# Designing a minibinder for a Thalassomonas acetyltransferase

The target is a GNAT family N-acetyltransferase from Thalassomonas.

Target sequence: MIITESSRLVLRVVKLDDAPLMLTLMNEPAYLENIGDKQIRTLDDAGHYLKSGPLAMQQELGFSLYCIERKDTGQAIGLSGLIKRPGVEHPEVGYAILTEHCRQGFGLESVEAVIKHAREQLNLPVLQAITSVDNSASVNLLKRLAFNFQGLITLPGSDEEINLFERKLA

Starting binder: MSEEEARDSAEIHEMALGVYGDKRRKGKSPEEALAAAFKFIDDMYADDPEMRERTKRVFKLIAELYEELRSQ

Predicted complex (target, then binder):
Amino acid sequence: MIITESSRLVLRVVKLDDAPLMLTLMNEPAYLENIGDKQIRTLDDAGHYLKSGPLAMQQELGFSLYCIERKDTGQAIGLSGLIKRPGVEHPEVGYAILTEHCRQGFGLESVEAVIKHAREQLNLPVLQAITSVDNSASVNLLKRLAFNFQGLITLPGSDEEINLFERKLA
Amino acid sequence: MSEEEARDSAEIHEMALGVYGDKRRKGKSPEEALAAAFKFIDDMYADDPEMRERTKRVFKLIAELYEELRSQ
């Protein structure tokens, strides 16, 4: 199911056939460093993640992380979308792009499309985002997306401080 | 310097202090923490050398104050 599009990208609901993408993406050094280790080691692990994570969230909340596909090649290149988690009051934007597809503006482009969808289709009044304190690339992207730094927070079950950003949708 | 530039610089200092503090809490030296904060500032002002250098100069003073207060 296509959720939204940009000039170069289609964002669609994830499917079980995305398991190879999940296995690759979630074991890249950049993902492990900046997002964390979800302990996805086999295709079976990736399938369980898709069912219990993004697919379950979409069914329960009407939004989730979406698969990003390039229009020019049809390749799936990462995830972009919305997350609702304990410790973050509003739905948060999140994205992860395969390293070989980075630095082409796809991250920014995908999140712009997610924000438009959140405002126009989901009627969400506010979005948030979190980053590790030293993730300057994500901080720069969020500032370009008109998110405002709110300060440092900690999530339930962690004592690690992280950045909180927020954008009101008009 | 405009008011907008001043507010952006203050926000960047606040975030850089978060980077500095994180390194210090993880047992890194003041020098290592400063280098990490400077790298963050470099990335935030990649296209603005004047603001980059000004922001780093001010942040060094902030870091020195942090260390003085920590030693009390």

Every structure and effect described here comes from computer prediction, not from measurement.

## 1. G18A and M44L

Binder Gly18, in helix 1, only grazes target Val133 and Leu152, while Met44, in helix 2, rests on target Ser136, Val139 and Asn140. What do alanine and leucine do in their places?

Prediction: Binding is stronger, so this mutant becomes the template, the design that further changes build on. Ala18 packs against Val133 and Leu152, and Leu44 against Ser136 and Lys143. The added methyl at 18 may fill a gap and steady the helix, though either change could be responsible.

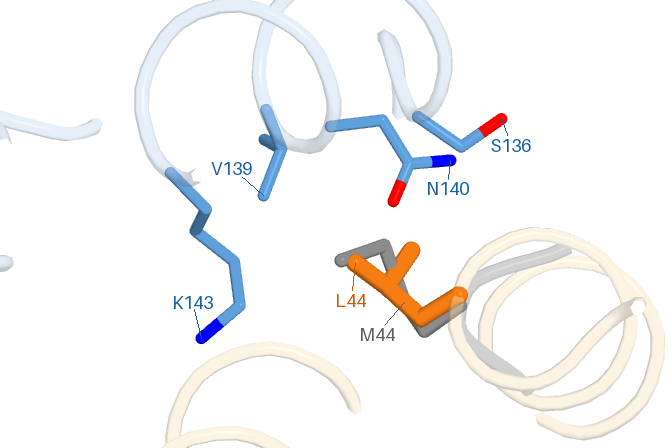
M44L beside target Ser136, Val139, Asn140 and Lys143, with the old side chain gray, the new one orange and target residues blue. Throughout, dashed lines are the polar contacts of just the one model drawn; the text follows the consensus of the predictions, so the two can differ.

## 2. F40Y and L44S

In binder helix 2, Phe40 lies against target Ser136 and Val139, and Leu44 against Ser136 and Lys143. What happens when both positions carry a hydroxyl?

Prediction: Binding is much weaker, and no reliable pose emerges. Serine removes most of a nonpolar side chain and tyrosine adds a polar tip, so either may spoil the packing.

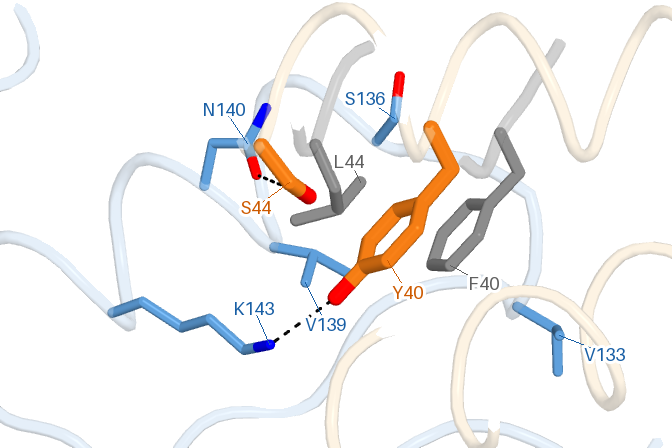
F40Y and L44S with target Ser136, Val139 and Lys143.

## 3. D8N, V19I and F40M

Binder Asp8, in helix 1, forms a salt bridge with target Lys143. Val19 touches target Val133 and Asp134, and Phe40 touches Ser136 and Val139. How do three fairly conservative changes fare?

Prediction: They give far weaker binding, with the binder's placement uncertain. Asparagine lacks the charge for the bridge, but the larger isoleucine or the missing ring could also matter.

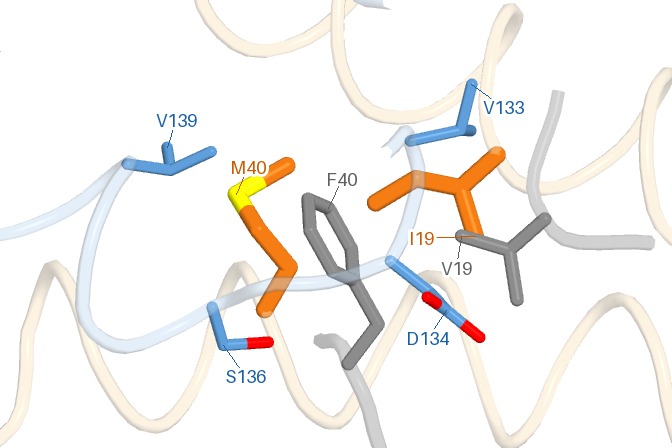
F40M and V19I near target Val133, Asp134, Ser136 and Val139.

## 4. M15F and F40W

Binder Met15, in helix 1, sits on target Val139 and Phe149, and Phe40 also reaches Val139. What does extra aromatic bulk do here?

Prediction: Binding weakens sharply, and the complex has no dependable arrangement. Two enlarged side chains may crowd the same patch.

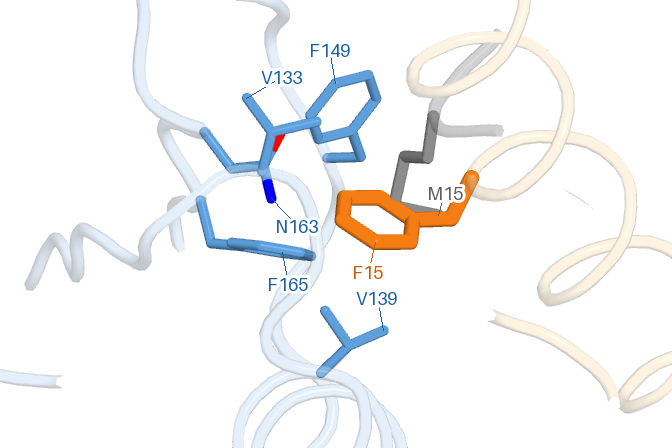
M15F among target Val139, Phe149, Asn163 and Phe165.

## 5. D8E and D22R

Binder Asp8 pairs with target Lys143. Further along helix 1, Asp22 touches target Val133 and lies near the like-charged Glu160. What follows from lengthening one acid and reversing the other's charge?

Prediction: The mutant binds more strongly and is the new template. Glu8 keeps the Lys143 bridge, while Arg22 stays on Val133 and forms salt bridges with target Asp134 and Glu160. Binder Leu44 also reaches target Val139. Turning repulsion into attraction is the likeliest explanation, although D8E may contribute.

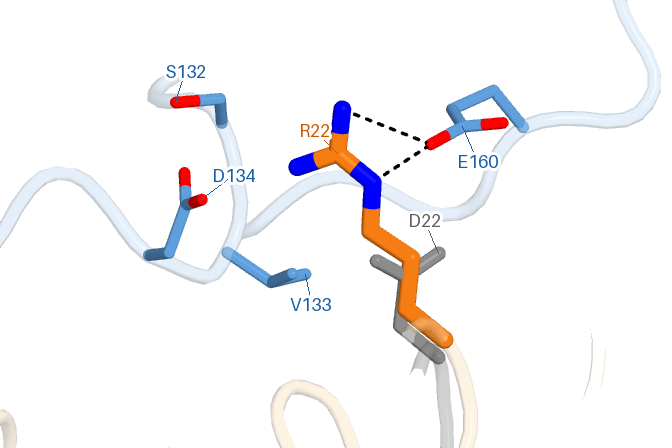
D22R beside target Val133, Asp134 and Glu160.

## 6. R7K and L65A

Neither binder Arg7, in helix 1, nor Leu65, in helix 3, makes lasting contact with the target. Does changing them matter?

Prediction: Binding is about the same, and the template stays. Lys7 and Ala65 also remain clear of the target, which probably explains the indifference.

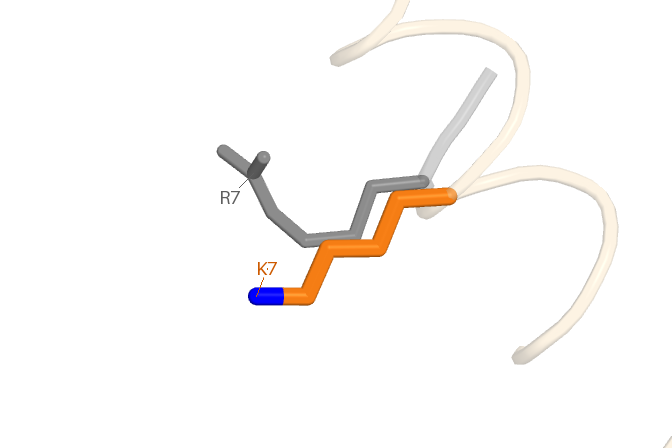
R7K, with no target residue close enough to draw.

## 7. E8T and D43T

Binder Glu8 bridges to target Lys143. Asp43, in helix 2, packs against and hydrogen-bonds to target Ser136, and has a backbone hydrogen bond with Asn140. What if both acids become threonine?

Prediction: Much weaker binding results. Thr8 hardly reaches Lys143, and Thr43 touches Ser136 but makes neither hydrogen bond. Losing polar links on both helices is the probable cost.

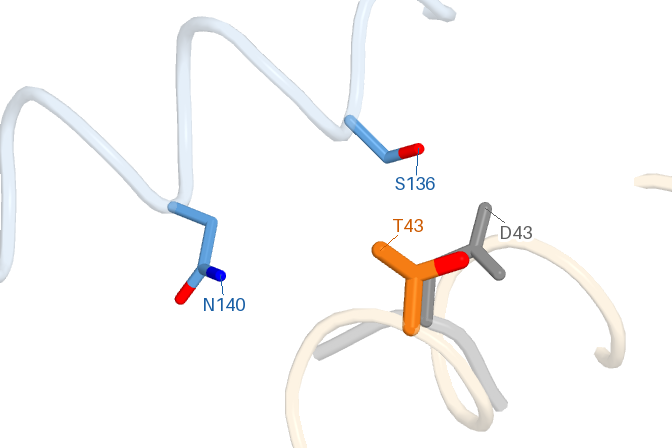
D43T next to target Ser136 and Asn140.

## 8. E11Q and F40V

In the template, binder Glu11 in helix 1 leans on target Phe149, and Phe40 on Ser136. What is the effect of neutralizing one and shrinking the other?

Prediction: Binding is far weaker. Gln11 still meets Phe149, but Val40 only brushes target Val133, Asp134 and Ser136. Binder Arg22 loses its Val133 contact and Glu160 bridge, suggesting that the ring at 40 helps seat neighboring residues.

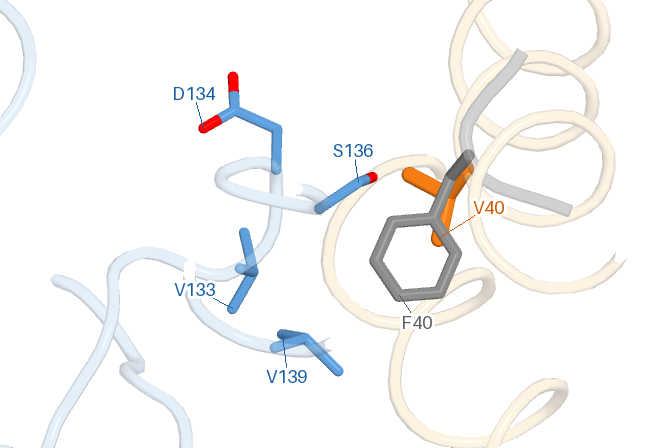
F40V with target Val133, Asp134, Ser136 and Val139.

## 9. E8V and M15V

Binder Glu8 pairs with target Lys143, and Met15 spans target Val139, Phe149 and Asn163. How does valine serve at both sites?

Prediction: The mutant binds far more weakly and finds no trustworthy pose. Valine cannot form a salt bridge and is probably too short to cover methionine's patch.

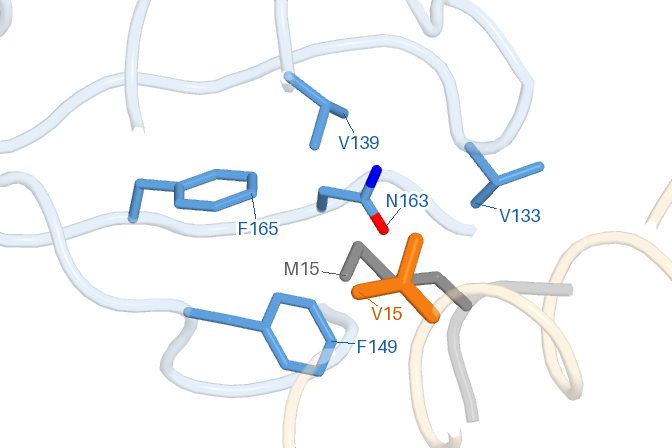
M15V facing target Val139, Phe149 and Asn163.

## 10. E14V, D43L and L44I

Binder Glu14, in helix 1, rests on target Phe149. Asp43 bonds with target Ser136 and Asn140, and Leu44 packs on those two and Val139. What do three branched, nonpolar replacements do?

Prediction: Binding is weaker, and the template is unchanged. Val14 keeps the Phe149 contact, and Ile44 loses Asn140. Leu43 retains the backbone bond but cannot hydrogen-bond to Ser136 through its side chain. That loss may outweigh new packing of binder Met15 on target Phe165 and binder Phe40 on target Asp134.

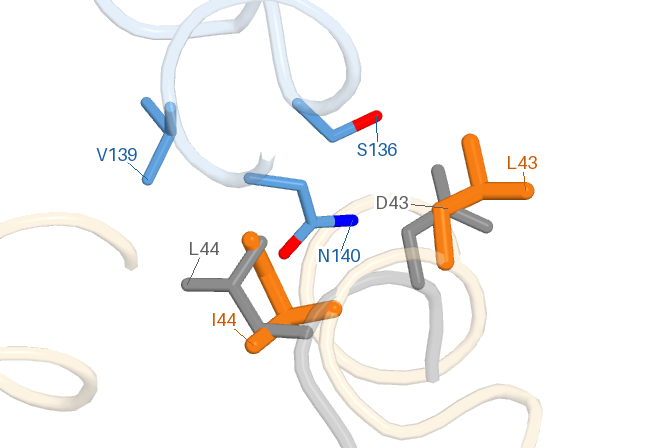
L44I and D43L against target Ser136, Val139 and Asn140.

## 11. V19I and D43Y

Binder Val19 contacts target Val133 and Asp134, while Asp43 hydrogen-bonds with Ser136 and Asn140. What comes of enlarging both?

Prediction: There is a large drop in binding strength. Ile19 keeps the same partners, and Tyr43 lies across target Ser136, Ala137 and Asn140 without either hydrogen bond. Broader contact seems a poor substitute for those bonds, though V19I may share the cost.

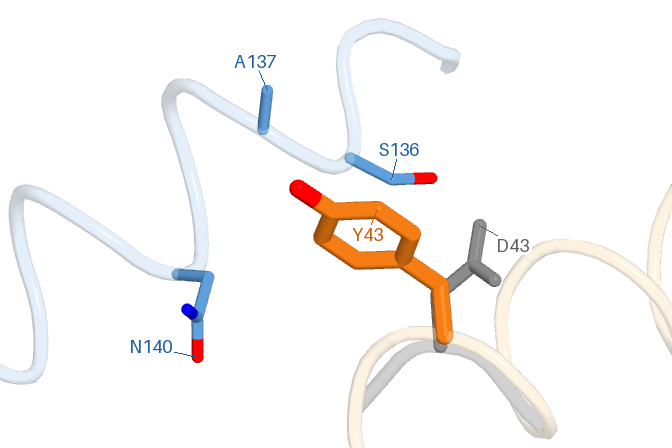
D43Y beside target Ser136, Ala137 and Asn140.

## 12. E8I and E11W

Binder Glu8 bridges to target Lys143, and Glu11 touches target Phe149. What happens when both turn hydrophobic?

Prediction: This pair binds much more weakly. Trp11 packs against target Asn148 and Phe149, but Ile8 scarcely meets Lys143. The ring apparently does not repay the loss of negative charge near that lysine.

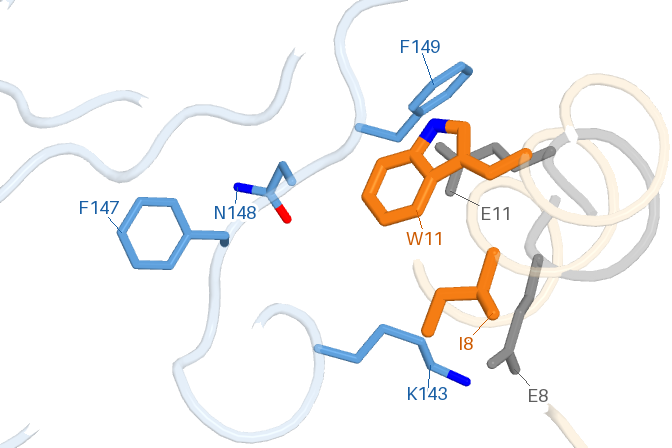
E11W and E8I near target Lys143, Asn148 and Phe149.

## 13. E14R, D43Q and L44D

Binder Glu14 lies on target Phe149, Asp43 bonds with Ser136 and Asn140, and Leu44 covers Ser136, Val139 and Asn140. How does rearranging the charges play out?

Prediction: Binding becomes far weaker, with no convincing docked structure. Placing aspartate against the nonpolar Val139 is one plausible cause, but the three changes cannot be separated.

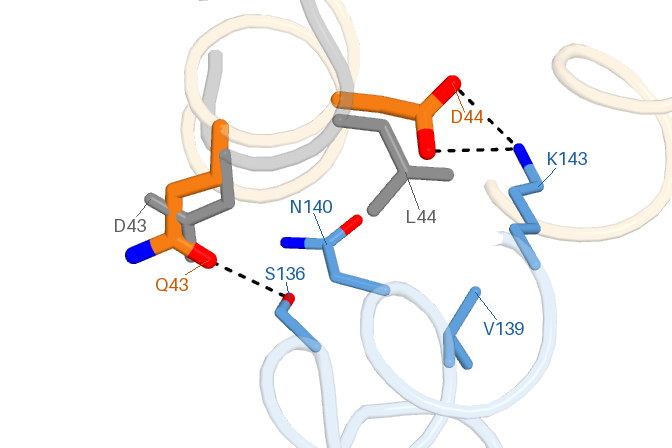
L44D and D43Q with target Ser136, Val139 and Asn140.

## 14. E8A and M15S

Binder Glu8 reaches target Lys143, and Met15 reaches Val139, Phe149 and Asn163. What if both are cut short?

Prediction: Binding is much weaker. The binder shifts, leaving Ala8 without a partner and Ser15 on target Phe149 and Leu152. Binder Glu11 and Ile12 find new contacts along target residues 149–151, while Glu14 and Ala18 lose theirs. The two long side chains probably help hold helix 1 in register.

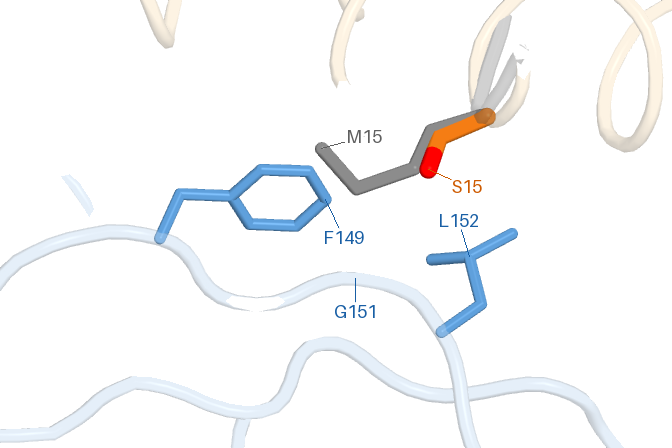
M15S near target Phe149, Gly151 and Leu152, with the old binder laid onto the new pose.

## 15. E11M, E14Q and F40Y

Binder Glu11 and Glu14 both touch target Phe149, and Phe40 touches Ser136. What results from removing two charges and adding a hydroxyl?

Prediction: The mutant's binding is far weaker. Met11 and Gln14 remain on Phe149. Tyr40 packs on target Asp134 and Ser136 and hydrogen-bonds to the backbone of Val133, but binder Val19 and Arg22 lose contact with that valine. The hydroxyl may displace more useful packing.

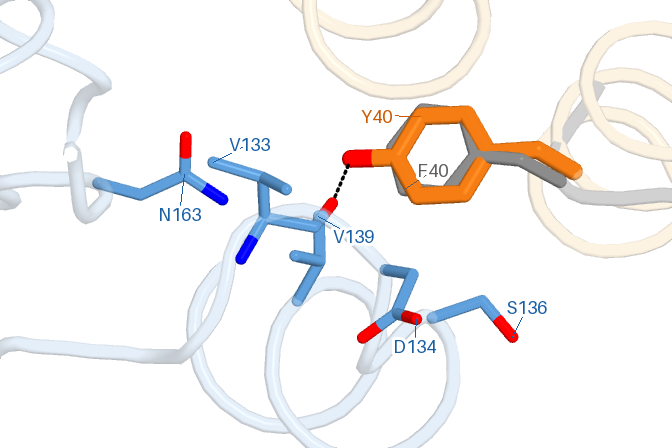
F40Y beside target Val133, Asp134 and Ser136.

## 16. E8D and L44A

Binder Glu8 pairs with target Lys143, and Leu44 sits on Ser136, Val139 and Asn140. What does shortening each one do?

Prediction: Binding weakens greatly. Asp8 preserves the bridge, binder Glu11 adds another to Lys143, and Met15 gains target Phe165. Ala44, however, only skims Asn140. Since earlier templates tolerate Asp8, the missing leucine is the likelier cause.

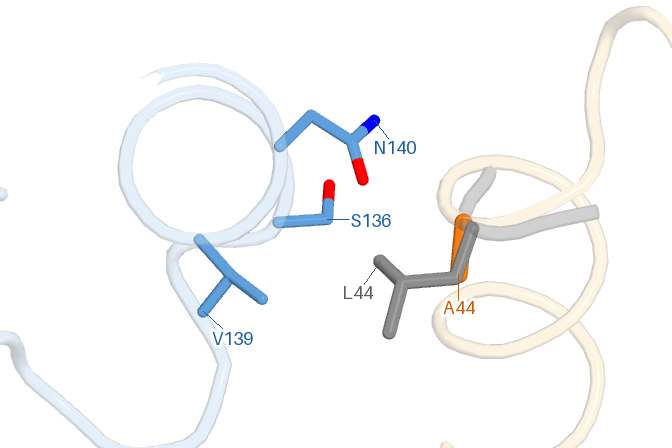
L44A opposite target Ser136, Val139 and Asn140.

## 17. E14I, G21V and E68R

Binder Glu14 rests on target Phe149, whereas Gly21 in helix 1 and Glu68 in helix 3 have no persistent target partner. How does this combination fare?

Prediction: Binding is stronger, and all three changes enter the template. Ile14 packs on Phe149, where a nonpolar side chain may suit the ring, although the mutants with Val14 show no gain. Val21 and Arg68 make no lasting target contact, so any benefit from them is presumably indirect.

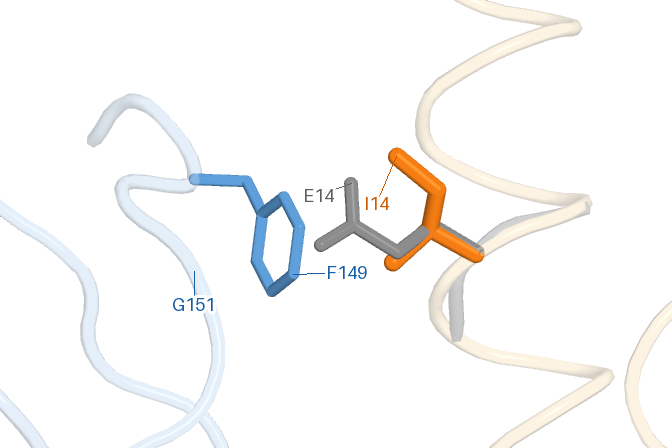
E14I next to target Phe149 and Gly151.

## 18. E11Q, I14M and L44F

Binder Glu11 and Ile14 both contact target Phe149, and Leu44 contacts Ser136, Val139 and Lys143. What do glutamine, methionine and phenylalanine do there?

Prediction: Far weaker binding follows, so the template stands. Gln11 and Met14 stay on Phe149, while Phe44 keeps Val139 and Lys143 but loses Ser136. Binder Met15 loses target Asn163, and binder Arg25 gains a bridge to target Glu161. The ring may fit poorly, but these modest shifts do not fully explain the drop.

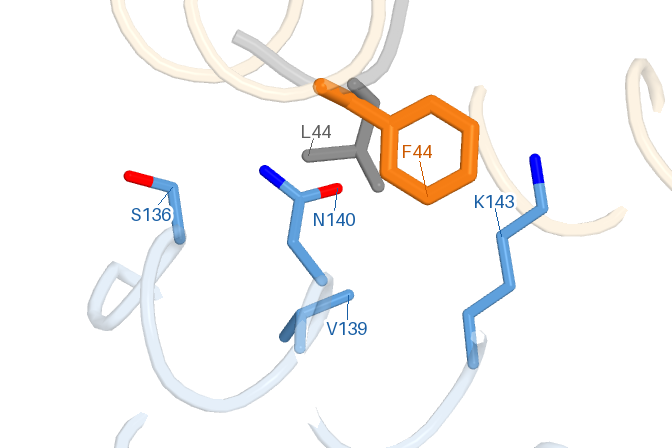
L44F with target Ser136, Val139, Asn140 and Lys143.

## What this target wants from a binder

The best design is mutant 17, which carries D8E, E14I, G18A, G21V, D22R, M44L and E68R. Its modelled interface is confident, and its predicted binding is far stronger than that of the starting binder.

Final binder: MSEEEARESAEIHIMALAVYVRKRRKGKSPEEALAAAFKFIDDLYADDPEMRERTKRVFKLIAELYERLRSQ

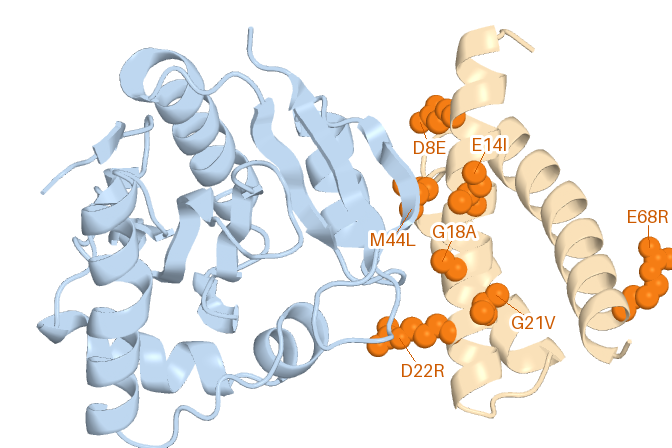
The final complex, with the target pale blue, the binder pale orange and side chains that differ from the start as orange spheres.

Changes always come in groups here, so preferences at single positions are inferences. On binder helix 1, the predictions favor an acid at 8 for target Lys143 and arginine at 22 for target Asp134 and Glu160. Between these charges, binder Glu11 and Ile14 rest on target Phe149, and the long, flexible Met15 spans Val139, Phe149 and Asn163. Compact nonpolar side chains at 18 and 19, alanine and valine, cover target Val133.

On binder helix 2, they favor phenylalanine at 40 against target Ser136, aspartate at 43 to hydrogen-bond with Ser136 and Asn140, and leucine at 44 over Val139.

The predictions argue against removing the charge at binder position 8 or 11, putting an acid at 22, replacing Met15, Phe40 or Asp43, and making position 44 tiny, polar or aromatic. Extra contacts appear to be worth little when they come at the expense of these interactions.